Researcher: A phenylalanine sits on a loop of Immunity protein 22, from Paenibacillus, with tyrosines and acidic residues nearby. Our binder for this site is an antibody Fv, its heavy chain (HC) and light chain (LC) each numbered sequentially.

The target sequence, possibly a single domain, is: MDKDLTDESRVSLWLGSWSSEEAAQAYVEGSYTEDGDYVPSPFERDFAFRYDPDFIELNFKETPAADWESLLQGHSYDEEIIPAFMEEIGPLSRSFNTVILVYNLAYDAEHLRSGTAAGELEYIGQAAYD

The starting binder is: VH: EVQLQESGPSLVKPSQTLSLTCSVTGDSRGTNIWSWIRKFPGNKLEYMGYIDILGKTNYHPSLKSRISITRDTSKNQHYLQLSSVTTEDTATYYCANWNNYYWGEGTLVTVSA VL: DIVLTQSPATLSVTPGDSVSLSCRASQSVKTRLHWYQQKSHESPRLLIKYTSTLASGIPSRFSGSGSGTDFTLSINSVETEDFGMYFCQQSKDRIYTFGGGTKLEIK

Modeller: All the structures and binding effects here are computed, not measured. We compare each variant with the parent sequence, the best design so far.

Researcher: Would HC L54P disrupt binding?

Modeller: Yes, predicted binding weakens. HC Leu54, in CDR-H2, rests against target Phe55, Tyr77 and Tyr129. Proline is shorter and constrains the backbone, so it probably fits these rings poorly, though the variant cannot be placed reliably.

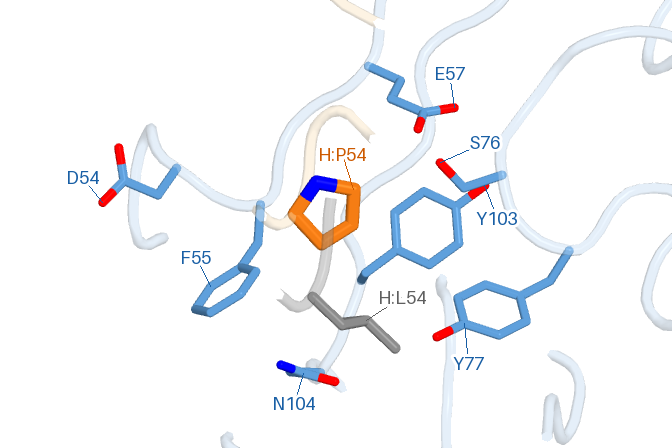
HC L54P near target Phe55, Tyr77 and Tyr103, with the old side chain gray, the new one orange and target residues blue. Dashes in these pictures mark polar contacts in a single prediction; the discussion ignores those that don't recur across predictions.

Researcher: Can LC Y50K out-bind the parent sequence?

Modeller: No, it is predicted to fall short. LC Tyr50, in CDR-L2, lies against target Gln73 and Gly74 and hydrogen-bonds to the Gly74 backbone. The variant's position is uncertain, but flexible lysine plausibly cannot replace a flat ring on that loop.

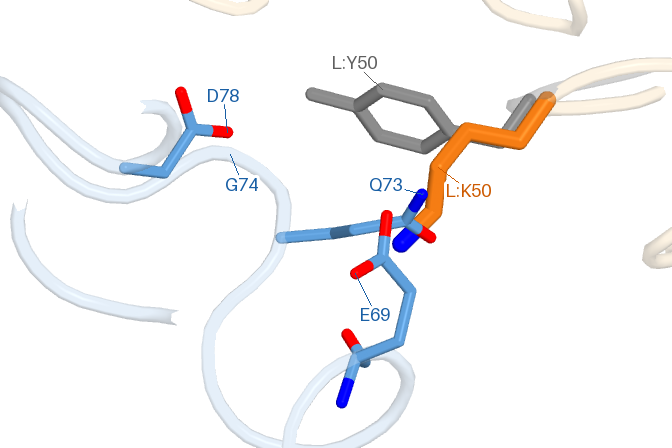
LC Y50K, overlaid on the earlier pose, near target Gln73 and Gly74.

Researcher: In what direction, if any, would HC G26L with HC R29H move binding?

Modeller: Downward, by prediction. In CDR-H1, HC Gly26 grazes target Gln25, while HC Arg29 lies along target Val28, Glu29 and Ile56. No dependable pose emerges. Added bulk or the loss of arginine's reach could be responsible.

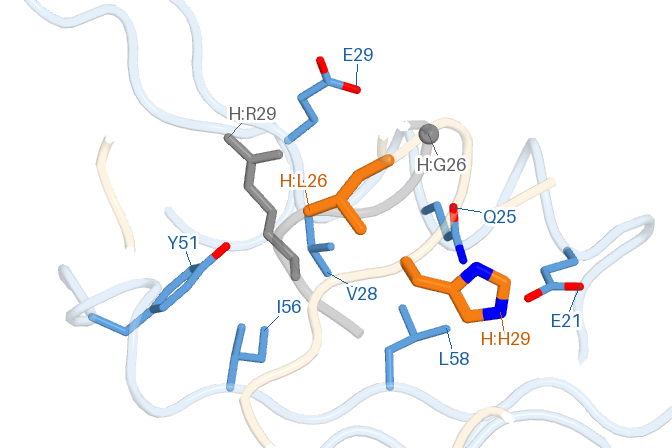
HC G26L and R29H, overlaid on the earlier pose, near target Gln25, Val28, Glu29 and Ile56.

Researcher: Does LC R94L show enhanced affinity?

Modeller: No, predicted affinity is diminished. LC Arg94, in CDR-L3, forms a salt bridge with target Glu80. Uncharged leucine cannot, which may be why the variant finds no clear placement.

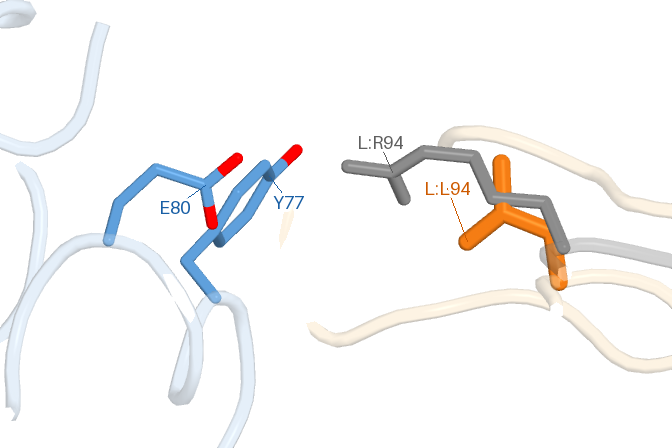
LC R94L near target Tyr77 and Glu80.

Researcher: Compare HC G30N plus LC R94K with the parent sequence. Which binds more tightly?

Modeller: The variant is predicted to, and it becomes the parent sequence. HC Gly30 only brushes target Ile56, Glu57 and Leu58, whereas asparagine settles against Leu58. LC Lys94 stays positive, but the bridge to target Glu80 fades to a faint contact. Elsewhere, HC Arg29 gains a salt bridge with target Glu29, and HC Asp52 nestles against target Tyr77. Neither change can be credited alone.

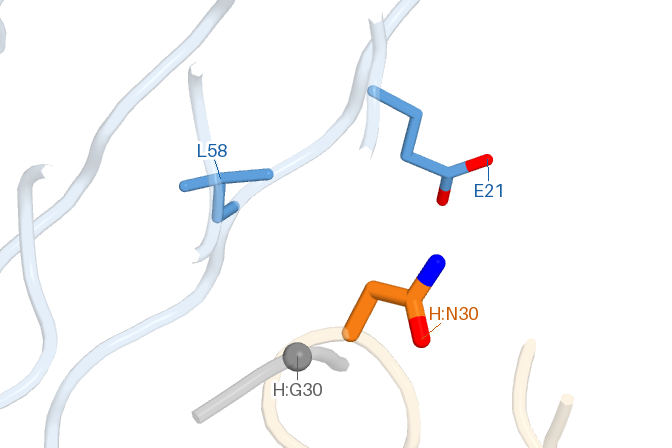
HC G30N near target Glu21 and Leu58.

Researcher: Would HC I53V disrupt binding?

Modeller: Yes, severely in the prediction. HC Ile53, in CDR-H2, fits among target Phe55, Glu57, Ser76 and Tyr103. Valine is just one carbon smaller, yet no reliable complex results, suggesting that this space needs filling.

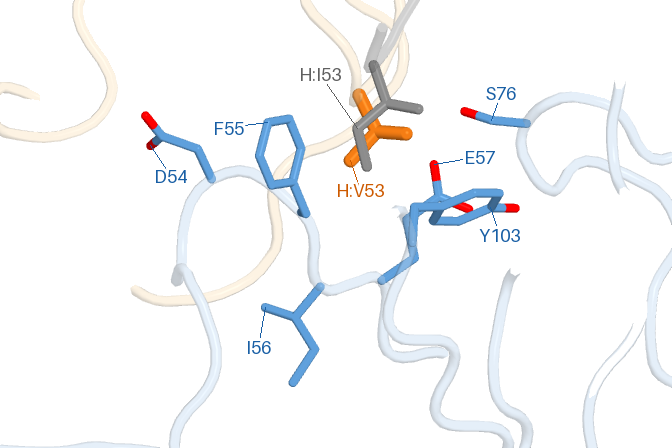
HC I53V near target Phe55, Glu57, Ser76 and Tyr103.

Researcher: Can HC L54P out-bind this parent sequence?

Modeller: No, it is predicted to fall far short. HC Leu54 still meets target Phe55, Tyr77 and Tyr129, and proline again leaves the placement unresolved.

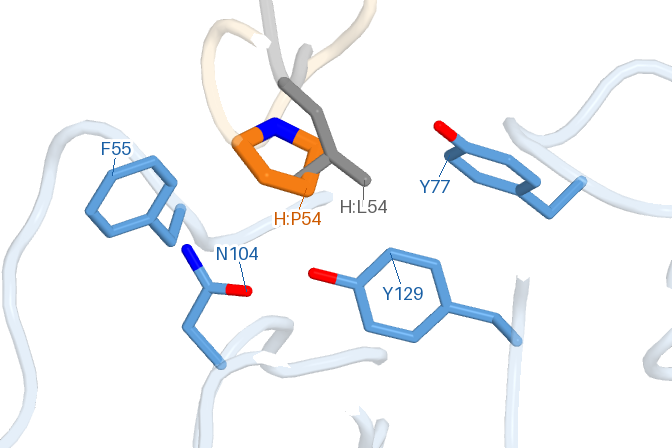
HC L54P near target Phe55, Tyr77 and Tyr129.

Researcher: Which way would HC L54R move binding?

Modeller: Downward, in the model, with no trustworthy pose. Arginine has the length proline lacks, but brings charge to the rings that leucine contacts. The patch seems to prefer a nonpolar side chain of leucine's shape.

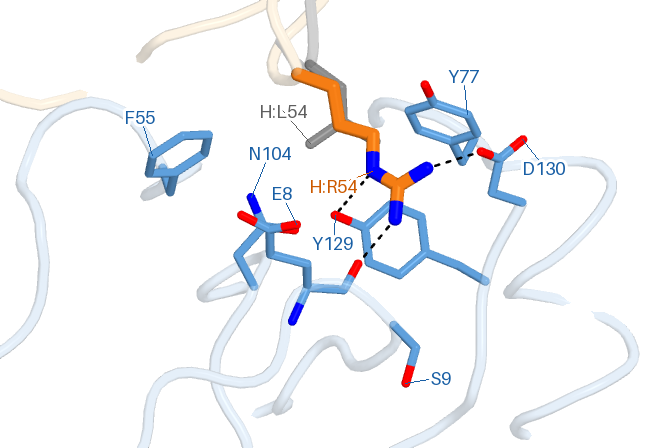
HC L54R near target Phe55, Tyr77, Tyr129 and Asp130.

Researcher: Does HC D52F enhance affinity?

Modeller: No, computed affinity drops sharply. HC Asp52, in CDR-H2, touches target Tyr77 and hydrogen-bonds to it. Phenylalanine cannot make that bond and may crowd the loop, although its placement is too uncertain to tell.

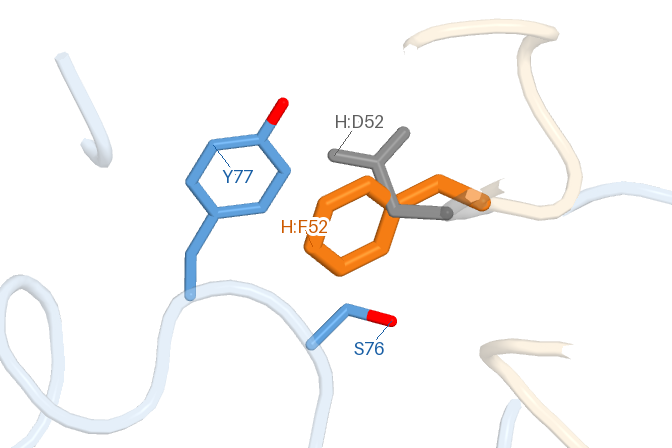
HC D52F, overlaid on the earlier pose, near target Ser76 and Tyr77.

Researcher: Which binds more tightly, LC K92L or the parent sequence?

Modeller: The parent sequence, by a wide predicted margin. LC Lys92, in CDR-L3, forms a salt bridge with target Glu79, and the leucine variant has no settled pose. Removing a positive charge beside this acidic helix is the likely cost.

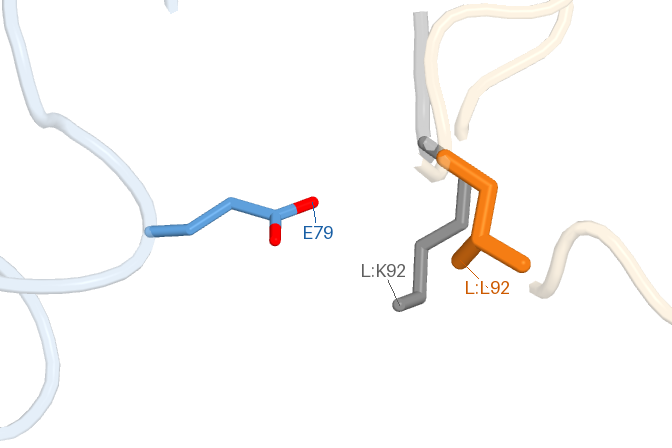
LC K92L, overlaid on the earlier pose, near target Glu79.

Researcher: Would LC R32Y disrupt binding?

Modeller: No, it enhances predicted binding and becomes the parent sequence. LC Arg32, in CDR-L1, forms salt bridges with target Glu69, Asp78 and Glu79. Tyrosine gives these up to lie against target Gln73, and the pose shifts. HC Ile53 gains contact with target Ile56 and a backbone hydrogen bond to target Ser76, which HC Asp52 now touches too. HC Asp52 loses its bond to target Tyr77, and framework HC Thr73 lets go of target Asp54. The new fit apparently outweighs these losses.

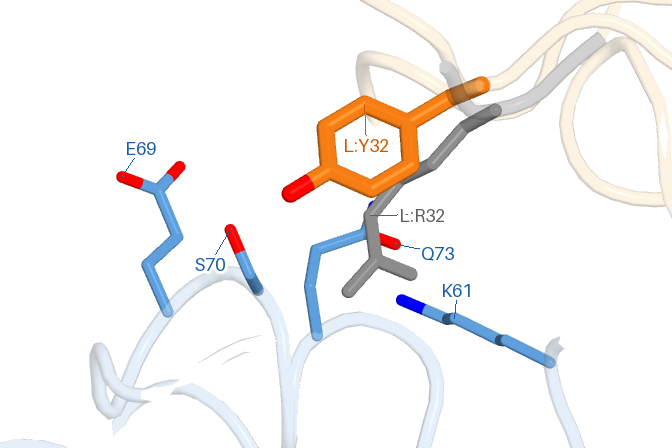
LC R32Y near target Glu69 and Gln73, with the old binder overlaid on the new pose.

Researcher: Can HC N30G out-bind the parent sequence?

Modeller: Yes, the prediction says it can, so the restored glycine carries forward. HC Asn30 touches target Leu58 and hydrogen-bonds to its backbone. Glycine instead pairs backbone to backbone with target Ile56 and Leu58. In the shifted pose, having no side chain probably lets the loop approach that strand closely.

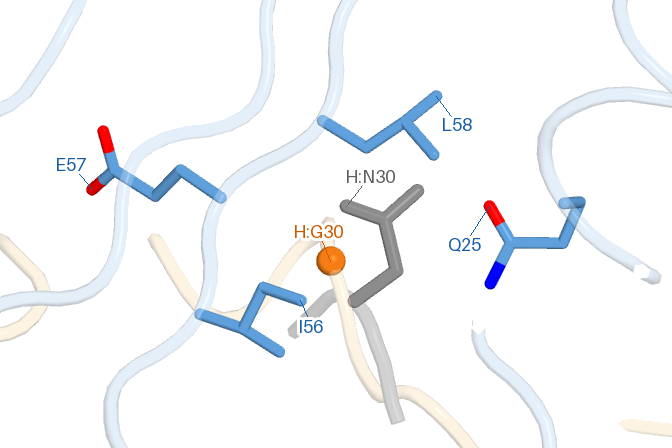
HC N30G near target Ile56, Glu57 and Leu58.

Researcher: In this background, where would HC L54P move binding?

Modeller: Steeply downward, as computed. HC Leu54 now contacts target Tyr103 as well as Phe55, Tyr77 and Tyr129. With proline, the complex is again poorly defined.

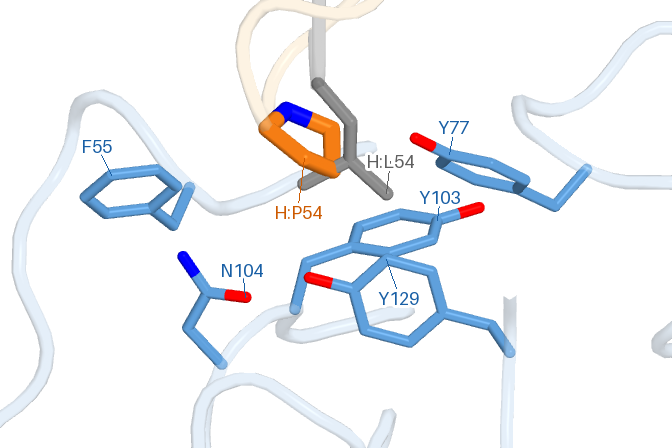
HC L54P near target Phe55, Tyr77, Tyr103 and Tyr129.

Researcher: Does HC D52N with LC K94R enhance affinity?

Modeller: No, predicted affinity is greatly diminished. In the parent sequence, HC Asp52 touches target Ser76 and LC Lys94 forms a salt bridge with target Asp78. The variant sits differently, and neither new residue keeps a consistent target contact. Both changes are conservative, and we cannot tell which does the damage.

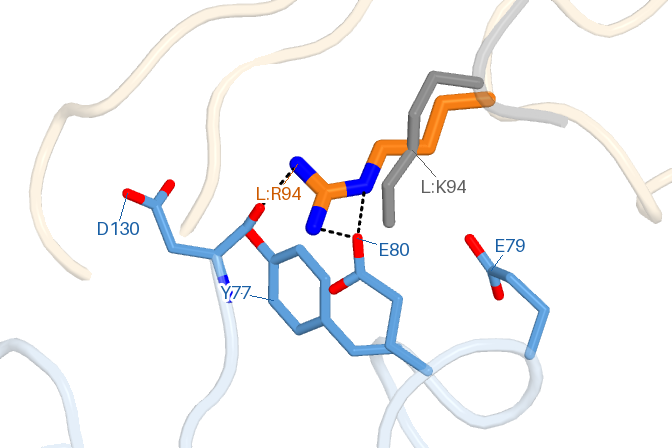
LC K94R near target Tyr77, Glu79 and Glu80, with the old binder overlaid on the new pose.

Researcher: Compare HC N32S with the parent sequence. Which binds more tightly?

Modeller: The parent sequence is predicted to, by far. HC Asn32, in CDR-H1, only skims target Pro53 and Asp54, yet serine leaves no convincing pose. Those contacts do not explain so large a loss.

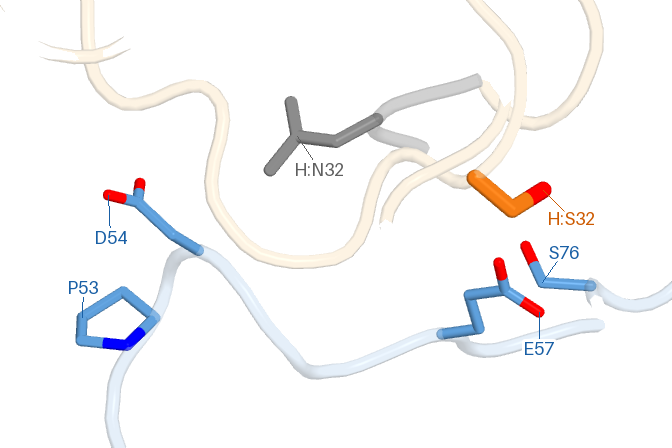
HC N32S, overlaid on the earlier pose, near target Pro53 and Asp54.

Researcher: Would LC Y32A disrupt binding?

Modeller: Yes, modelled binding is strongly disrupted. LC Tyr32 leans on target Gln73, whereas alanine holds no lasting contact, and LC Tyr50 loses a hydrogen bond to target Asn59. The ring probably helps seat the light chain.

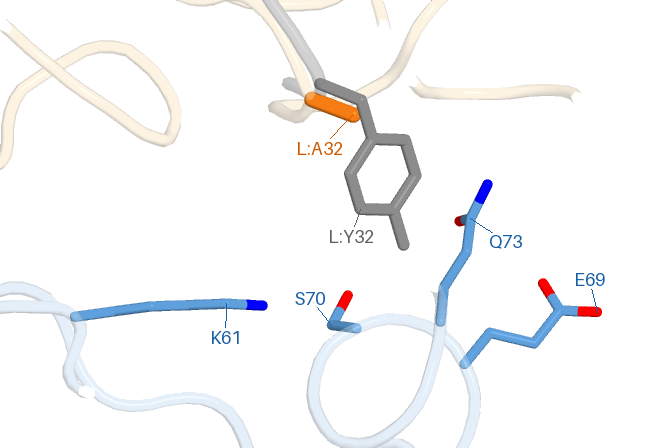
LC Y32A near target Lys61, Glu69 and Gln73.

Researcher: Which design is best overall?

Modeller: The one carrying LC R32Y and LC R94K, with HC Gly30 restored. It is predicted to bind far better than the start, with moderate confidence in the interface.

Its sequence is: VH: EVQLQESGPSLVKPSQTLSLTCSVTGDSRGTNIWSWIRKFPGNKLEYMGYIDILGKTNYHPSLKSRISITRDTSKNQHYLQLSSVTTEDTATYYCANWNNYYWGEGTLVTVSA VL: DIVLTQSPATLSVTPGDSVSLSCRASQSVKTYLHWYQQKSHESPRLLIKYTSTLASGIPSRFSGSGSGTDFTLSINSVETEDFGMYFCQQSKDKIYTFGGGTKLEIK

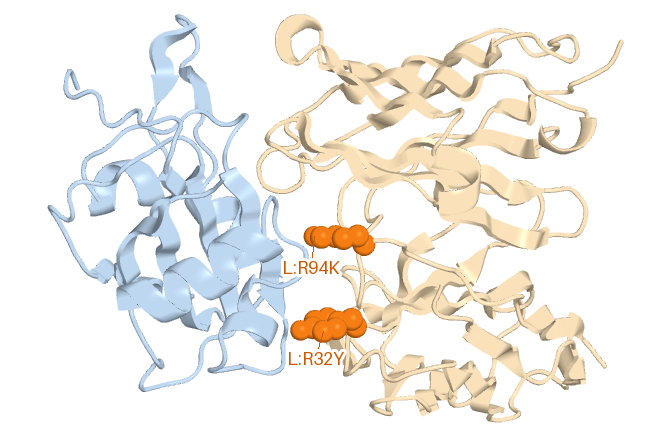
The whole final complex, with the target pale blue, the binder pale orange and side chains that differ from the start as orange spheres.

Researcher: What does this target want from a binder?

Modeller: The predictions favor HC Ile53 and Leu54 as nonpolar anchors around target Phe55 and the neighboring tyrosines, with HC Asp52 beside target Ser76. In the final pose, they favor HC Gly30 against the target's Ile56 to Leu58 strand, LC Tyr32 on target Gln73, and LC Tyr50 at target Asn59 and Lys61. Lysines at LC 92 and 94 appear to suit the acidic helix, though LC 32 shows that more salt bridges are not always better.

They disfavor shrinking HC Ile53, HC Asn32 or LC Tyr32, placing proline or arginine at HC 54, putting phenylalanine at HC 52 or lysine at LC 50, and replacing the CDR-L3 positive charges with leucine.